# Shaping a nanobody for a Psychrobacter prolyl endopeptidase

A tryptophan is the lone aromatic residue at this site, among charged helical side chains, aliphatic groups and a proline-bearing loop. The target is a prolyl endopeptidase from an unclassified Psychrobacter, possibly just one domain of it, and the binder is a nanobody.

Target sequence: MKFRYARHTNNLDTIIDFYQKIIGLEKLGGFKDHNGYDGVFLGFPDQDWHMEFTYSADKANHHPDRDDLIVFYLDIEEEIKTVIERAKQADILPITSQNPYWNENGIELTDPDGFGVILTVNSLK

Starting nanobody: EVQLQASGGGLVQAGGSLRLSCAASGRLFLNAVEAWFRQAPGKEREFVTAINWLVDITSYTDSVKGRFTISRDNAKNTVYLEMNSLKPEDTAVYYCATTRGYYRVNGLRVSDFDYWGQGTQVTVSS

Modelled complex:
Amino acid sequence: MKFRYARHTNNLDTIIDFYQKIIGLEKLGGFKDHNGYDGVFLGFPDQDWHMEFTYSADKANHHPDRDDLIVFYLDIEEEIKTVIERAKQADILPITSQNPYWNENGIELTDPDGFGVILTVNSLK
Amino acid sequence: EVQLQASGGGLVQAGGSLRLSCAASGRLFLNAVEAWFRQAPGKEREFVTAINWLVDITSYTDSVKGRFTISRDNAKNTVYLEMNSLKPEDTAVYYCATTRGYYRVNGLRVSDFDYWGQGTQVTVSS
């Protein structure tokens, strides 16, 4: 099964900077002025998932709940530490999660559209 | 259940050094604050230092700044307290403690910590 997470944004370049430069996703491709949409694909080439962000004349109107989370499972804790170091250099600080589970088991950042992003490792290892 | 084991205390002359260890039998929290407290005879337990290793922040009480260093060996699940230039005023039972992570490590109180090790005695003679 393939998976795409698709979301509209008002700040395509800012979203790319966050997910590529801070989270560490790769830019897999994009498009410009395709039926009035600009877009980008972010992820990893050999994985069955990716994120799509789009921009158009019709603006996004997001009202994320504090529990609306994107969760990335990294391989080791040192990789989480590296992401947090990159976030700090960009003046993006971790926040306390609304769900106490993630305060114990992850680190939460906020993306440029106000959605929560969790960094964690597979606890079953 | 995870247990914390503090060790490395002893008797040392003023100006000397000691290294305390706090080994955990397992991992309580991925995002954790780990701390050292101390209790001198007849006094309340007081904050000494804390670390959140994952976000790379540390805090020290004023009386130990420049003399004490907290660190974590993540592979050994062990927190260290390097104590240098020891003074008789540093004589106390030293306790390690852990709680779930905050992005503040200043103003921490005994009541903020749910998990405690048994103490290790440090005695600094004049």
């Amino acid at each position: 099964m393939k998976f795409r997470y698709a979301r509209h944004t008002n700040n395509l370049d800012t979203i790319i900077d966050f997910y590529q430069k801070i989270i560490g996703l790769e830019k897999l491709g994009g498009f410009k002025d395709h039926n009035g949409y600009d877009g980008v694909f972010l992820g990893f080439p050999d994985q069955d998932w990716h994120m799509e962000f789009t921009y158009s004349a019709d603006k996004a109107n997001h009202h994320p709940d504090r529990d609306d989370l994107i969760v990335f499972y990294l391989d080791i804790e040192e990789e989480i530490k590296t992401v947090i170091e990159r976030a700090k250099q960009a003046d993006i600080l971790p926040i306390t999660s609304q769900n106490p589970y993630w305060n114990e088991n992850g680190i939460e950042l906020t993306d440029p559209d106000g959605f929560g992003v969790i960094l964690t490792v597979n606890s079953l290892k | 259940e995870v247990q914390l084991q503090a060790s490395g205390g002893g008797l040392v002359q003023a100006g000397g050094s000691l290294r305390l260890s706090c080994a955990a039998s397992g991992r309580l929290f991925l995002n954790a604050v780990e701390a050292w407290f101390r209790q001198a005879p007849g006094k309340e337990r007081e904050f000494v230092t804390a670390i959140n290793w994952l976000v790379d922040i540390t805090s020290y009480t004023d009386s130990v700044k420049g003399r004490f260093t907290i660190s974590r060996d993540n592979a050994k699940n062990t927190v260290y307290l390097e104590m240098n230039s020891l003074k008789p005023e540093d004589t106390a039972v030293y306790y390690c403690a852990t709680t779930r992570g905050y992005y503040r490590v200043n103003g921490l109180r005994v009541s903020d910590f749910d998990y405690w090790g048994q103490g290790t005695q440090v005695t600094v003679s004049s």

All structures here are predicted, and each verdict on binding comes from computed assessment of their interfaces, not from measurement. Numbering runs sequentially along each chain, without an antibody scheme.

At the start, the nanobody's CDR1 lies against target Glu77, Glu104 and Asn105. CDR2 covers the target helix carrying Ile80, Lys81 and Ile84, while CDR3 reaches target Glu104 and the loop at Pro94. Each trial mutates the current lead and is compared with it.

## D56T

What happens when threonine replaces aspartate in CDR2? With D56T, the nanobody is expected to be a much weaker binder.

Binder Asp56 forms a salt bridge with target Lys81 but also sits near the like-charged Glu85. Threonine removes both attraction and repulsion, and the variant cannot be placed reliably. In this setting, the attraction may matter more.

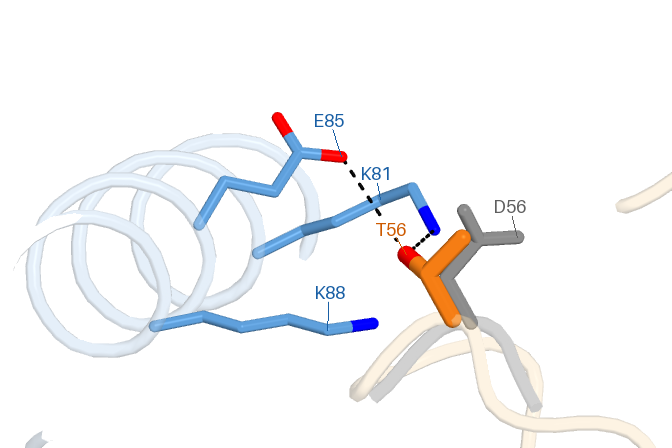
D56T beside target Lys81, Glu85 and Lys88, with the old side chain in gray, the new one in orange and target residues in blue. In every panel, a dashed line is a polar contact in that particular model; the text counts only contacts that most of the models share.

## N31T + R100Y + Y103L

How does one CDR1 mutation combine with two in CDR3? N31T + R100Y + Y103L gives a much weaker predicted binder.

In the current lead, binder Asn31 shares a backbone hydrogen bond with target Glu104 and touches Ile107. Binder Arg100 rests on Glu104, and binder Tyr103 covers target Pro94, Ile95 and Ile107. The variant's position is uncertain, and no single mutation can be blamed.

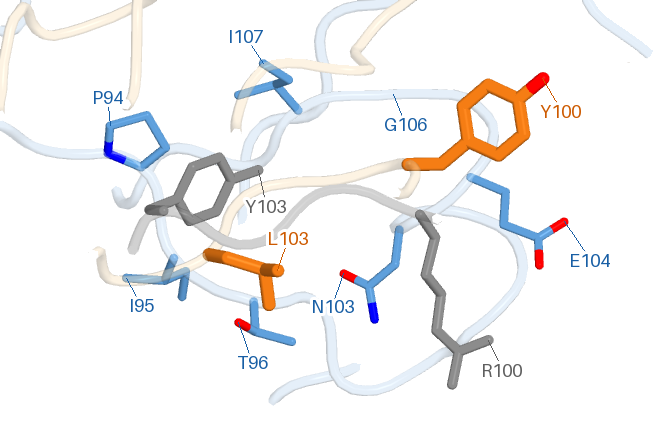
Y103L and R100Y near target Pro94, Ile95, Glu104 and Ile107.

## R100F

What about an aromatic ring in place of this CDR3 arginine? R100F is expected to weaken binding.

Phenylalanine offers bulk but lacks the positive charge that suits target Glu104, against which binder Arg100 lies. No dependable pose emerges, so this explanation is an inference.

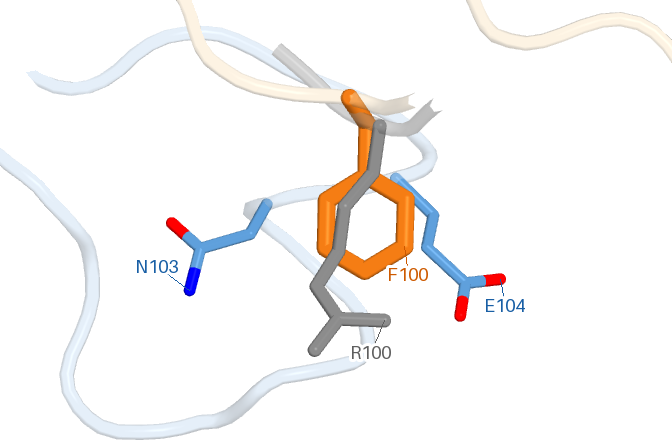
R100F with target Asn103 and Glu104.

## V55L + R100N

How do leucine in CDR2 and asparagine in CDR3 fare together? V55L + R100N is expected to make a weaker binder.

Binder Val55 touches target Ile84, and its backbone hydrogen-bonds to Lys88. Leucine moves the branch point outward, while asparagine removes the charge facing target Glu104. Either could matter, and the unsettled model cannot separate them.

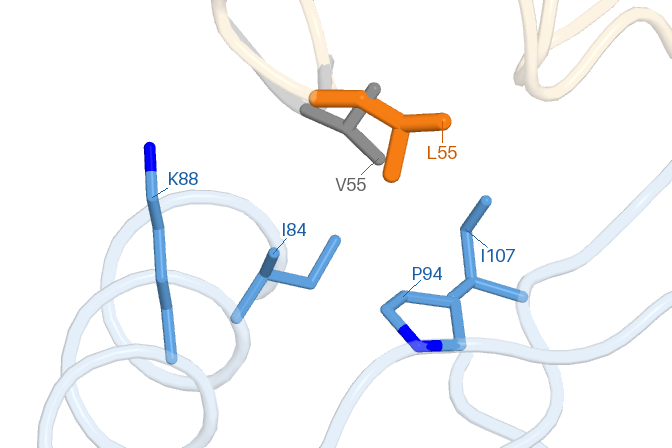
V55L among target Ile84, Lys88, Pro94 and Ile107.

## N31V + D56G

What follows from valine in CDR1 and glycine in CDR2? Predicted binding is much weaker with N31V + D56G.

Valine removes the amide of binder Asn31, near target Glu104 and Ile107. Glycine gives up the salt bridge to target Lys81 and may loosen the loop. With no trustworthy pose, their shares of the loss are unknown.

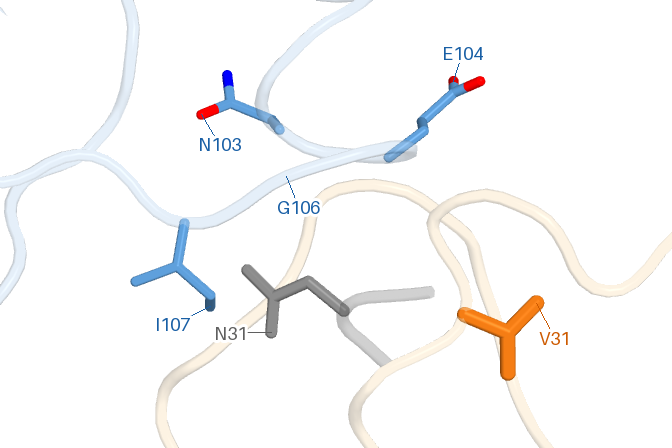
N31V, laid onto the earlier design's pose, near target Asn103, Glu104, Gly106 and Ile107.

## F29G

What does swapping a CDR1 ring for glycine do? The F29G variant is expected to be a much weaker binder.

Binder Phe29 leans against target Glu104. Glycine removes that surface and frees the backbone, and the nanobody no longer docks convincingly. The ring probably supplies contact, loop support or both.

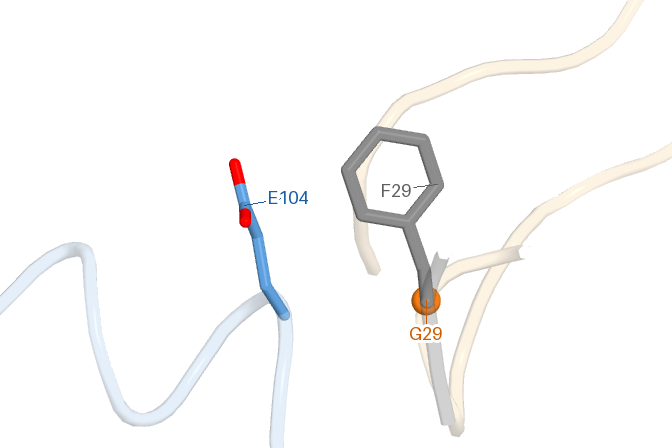
F29G next to target Glu104.

## V55I + D56T + G107N

How does threonine at 56 behave alongside two other mutations? V55I + D56T + G107N is expected to be a stronger binder and becomes the current lead, carrying all three forward.

Binder Ile55 keeps valine's contacts with target Ile84 and Lys88. Binder Thr56 hydrogen-bonds to target Lys81 and Glu85, and through its backbone to Lys88. A hydroxyl can both donate and accept, which suits these oppositely charged neighbors. Binder Trp53 also gains contact with target Glu77, while binder Asn107 in CDR3 has no lasting contact.

Since D56T alone fares badly, its effect evidently depends on one or both companions.

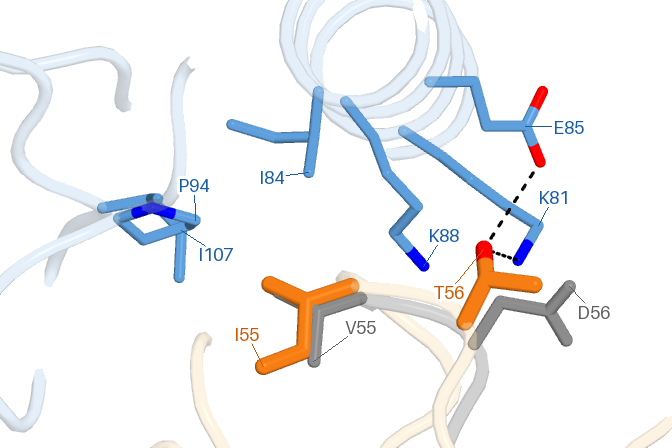
V55I and D56T with target Lys81, Ile84, Glu85 and Lys88.

## L30F + N106G

What comes of a ring in CDR1 and a glycine in CDR3? L30F + N106G yields a weaker predicted binder.

Binder Leu30 nestles among target Glu77, Ile80, Asn105 and Thr120, with a backbone hydrogen bond to Glu104. Binder Asn106 has no persistent target contact, though it could help shape CDR3. The variant's placement is doubtful, leaving the cause open.

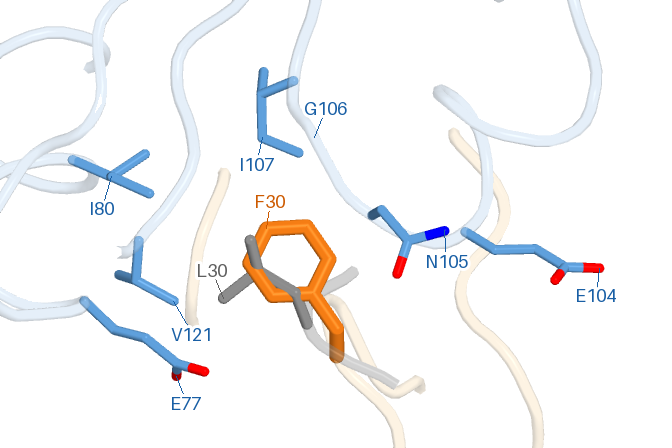
L30F near target Glu77, Ile80, Glu104 and Asn105.

## Y103R

How does arginine compare with this CDR3 tyrosine? Y103R is expected to give a weaker binder.

Binder Tyr103 covers target Pro94, Ile95, Thr96 and Ile107, a largely nonpolar patch that arginine fails to engage. Binder Tyr102 steps in at Ile95 and Thr96 and forms a backbone hydrogen bond with target Asn103. However, binder Arg27 loses its salt bridge to target Glu77, and binder Leu30 and Ile55 lose backbone hydrogen bonds. The rearrangement apparently costs more than it recovers.

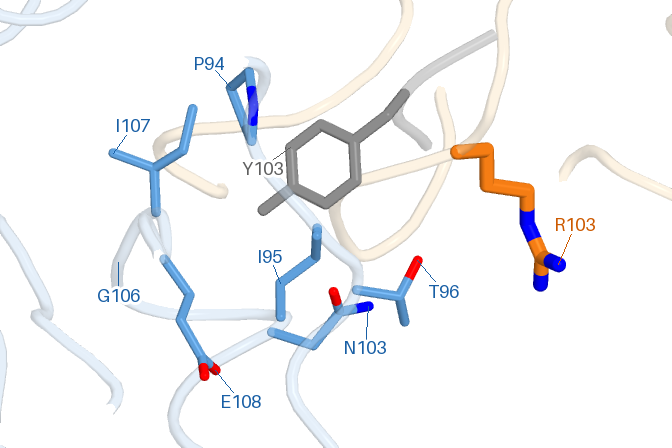
Y103R near target Pro94, Ile95, Thr96 and Ile107.

## L30F + Y103L

What if phenylalanine at 30 comes with leucine at 103? L30F + Y103L is expected to be a stronger binder, and both mutations enter the current lead.

Binder Phe30 keeps contact with target Glu77, Ile80 and Asn105 and adds Gly106, giving up Thr120 and the backbone bond to Glu104. Binder Asn31 leaves target Ile107 and hydrogen-bonds to the Gly106 backbone. Binder Leu103 makes no regular contact, while binder Tyr102 engages target Thr96 and the Asn103 backbone.

The Arg27 salt bridge and Ile55 backbone bond disappear, as with Y103R, so those losses alone cannot explain that result. The new CDR1 fit may compensate here, but neither mutation is tested alone.

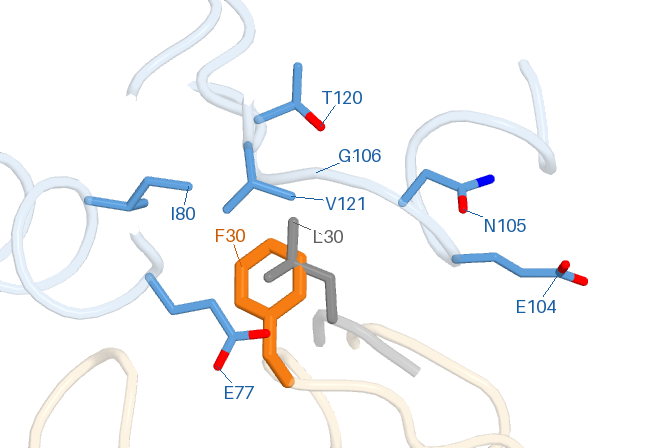
L30F with target Glu77, Ile80, Asn105 and Gly106.

## I55F

What does phenylalanine do at this CDR2 position? Expect a much weaker binder from I55F.

Binder Ile55 sits against target Ile84, and the ring leaves the complex poorly defined. Valine and isoleucine both appear in leads, while the leucine and phenylalanine variants lose ground, suggesting a preference for compact, beta-branched side chains.

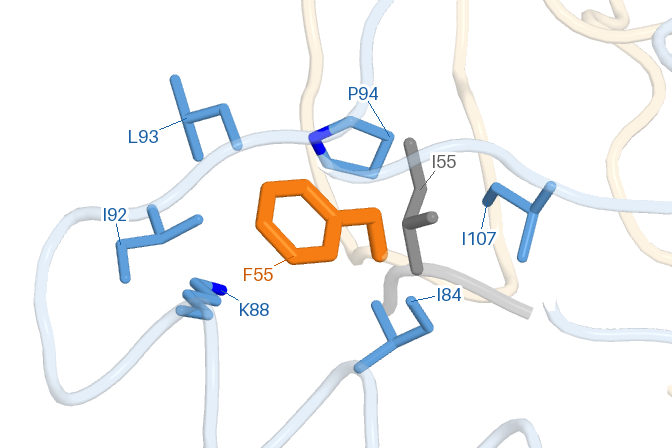
I55F near target Ile84, Lys88, Pro94 and Ile107.

## L103R + R109S + F113L

How does the nanobody respond to three CDR3 mutations? L103R + R109S + F113L is expected to be a much weaker binder.

None of the replaced residues holds a steady target contact, and the new Arg103 only grazes target Asn103. Binder Tyr102 gains a hydrogen bond to the target Pro94 backbone, while binder Trp53 loses Glu77. These small shifts do not explain so large a drop.

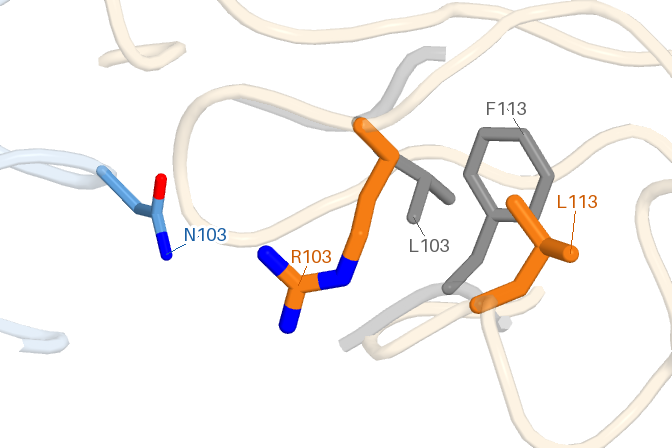
L103R and F113L with target Asn103.

## R100N

What does asparagine at 100 do by itself? With R100N, predicted binding is much weaker.

Binder Arg100 now forms a salt bridge with target Glu104 as well as lying against it. Asparagine is shorter and neutral, and no reliable pose is found. Every variant lacking this arginine loses ground, consistent with a need for both reach and charge.

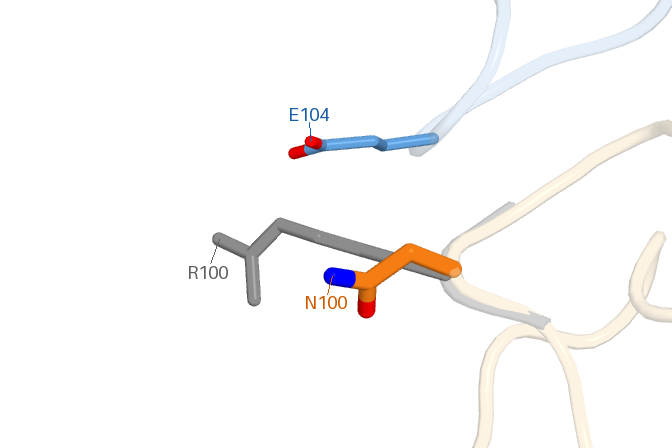
R100N beside target Glu104.

## I57S

What happens when a CDR2 isoleucine becomes serine? I57S is expected to make a stronger binder and joins the current lead.

Binder Ile57 only brushes target Lys88, and serine makes no sustained contact. Elsewhere, binder Tyr102 adds a hydrogen bond with target Asn103. Removing a little-used hydrophobic group may help, but the local contacts offer no clear explanation.

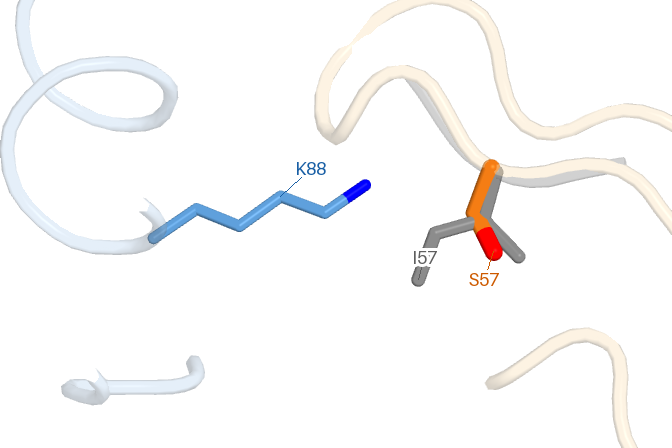
I57S near target Lys88.

## T56S + Y102L + R104Q

How does serine in CDR2 combine with leucine and glutamine in CDR3? T56S + Y102L + R104Q is expected to be a much weaker binder.

Binder Ser56 preserves threonine's hydrogen bonds, and binder Gln104 gives up only faint contact with target Leu93 and Pro94. Binder Leu102, however, loses the tyrosine's hold on target Pro94, Ile95, Thr96, Ile107 and Asn103. CDR1 shifts too, gaining contact with Ile107 while Phe29 leaves Glu104 and Asn31 loses its hydrogen bonds to the target backbone. Y102L is the likeliest cause, though it is not isolated.

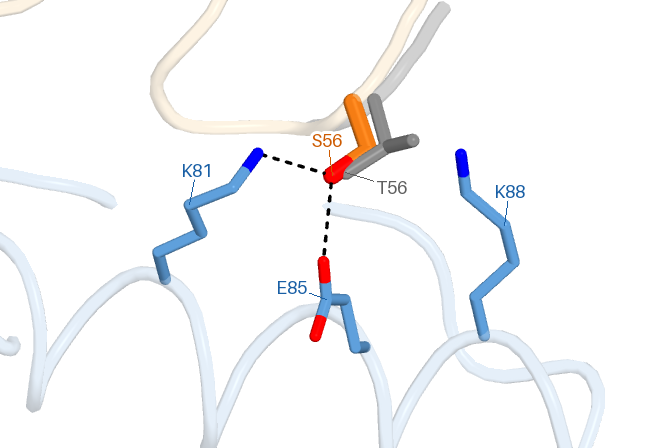
T56S with target Lys81, Glu85 and Lys88.

## What this target wants

The best design is the lead from the I57S trial, carrying L30F + V55I + D56T + I57S + Y103L + G107N. It is expected to be a much stronger binder than the start, and its interface is confidently modelled.

Final nanobody: EVQLQASGGGLVQAGGSLRLSCAASGRLFFNAVEAWFRQAPGKEREFVTAINWLITSTSYTDSVKGRFTISRDNAKNTVYLEMNSLKPEDTAVYYCATTRGYLRVNNLRVSDFDYWGQGTQVTVSS

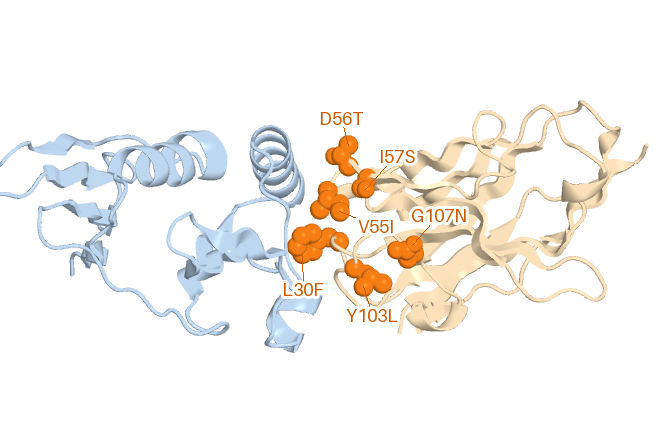
The final complex, with the target in pale blue, the binder in pale orange and side chains that differ from the start as orange spheres.

Around target Glu104, the predictions favor positive charge and broad side chains. Binder Arg100 and Arg27 form salt bridges with it, and Phe29 lies against it. Nearby, binder Phe30 fits between target Ile80 and Gly106, and the Asn31 amide bonds to the target backbone.

Along the target helix, they favor a beta-branched residue at binder 55 against Ile84 and, in the right sequence context, a hydroxyl at 56 between Lys81 and Glu85. Serine is preferred to isoleucine at 57. Binder Trp53 and Leu54 add contact around Lys81, though neither is varied.

Over target Pro94, Ile95, Thr96 and Ile107, every lead places a CDR3 tyrosine, first at 103 and finally at 102.

The predictions discourage replacing Arg100, stripping the ring from 29, adding one at 55, putting arginine at 103 or leaving that nonpolar patch without a tyrosine. They also favor judging mutations in context, since D56T, L30F and Y103L each appear in both weaker and stronger predicted binders.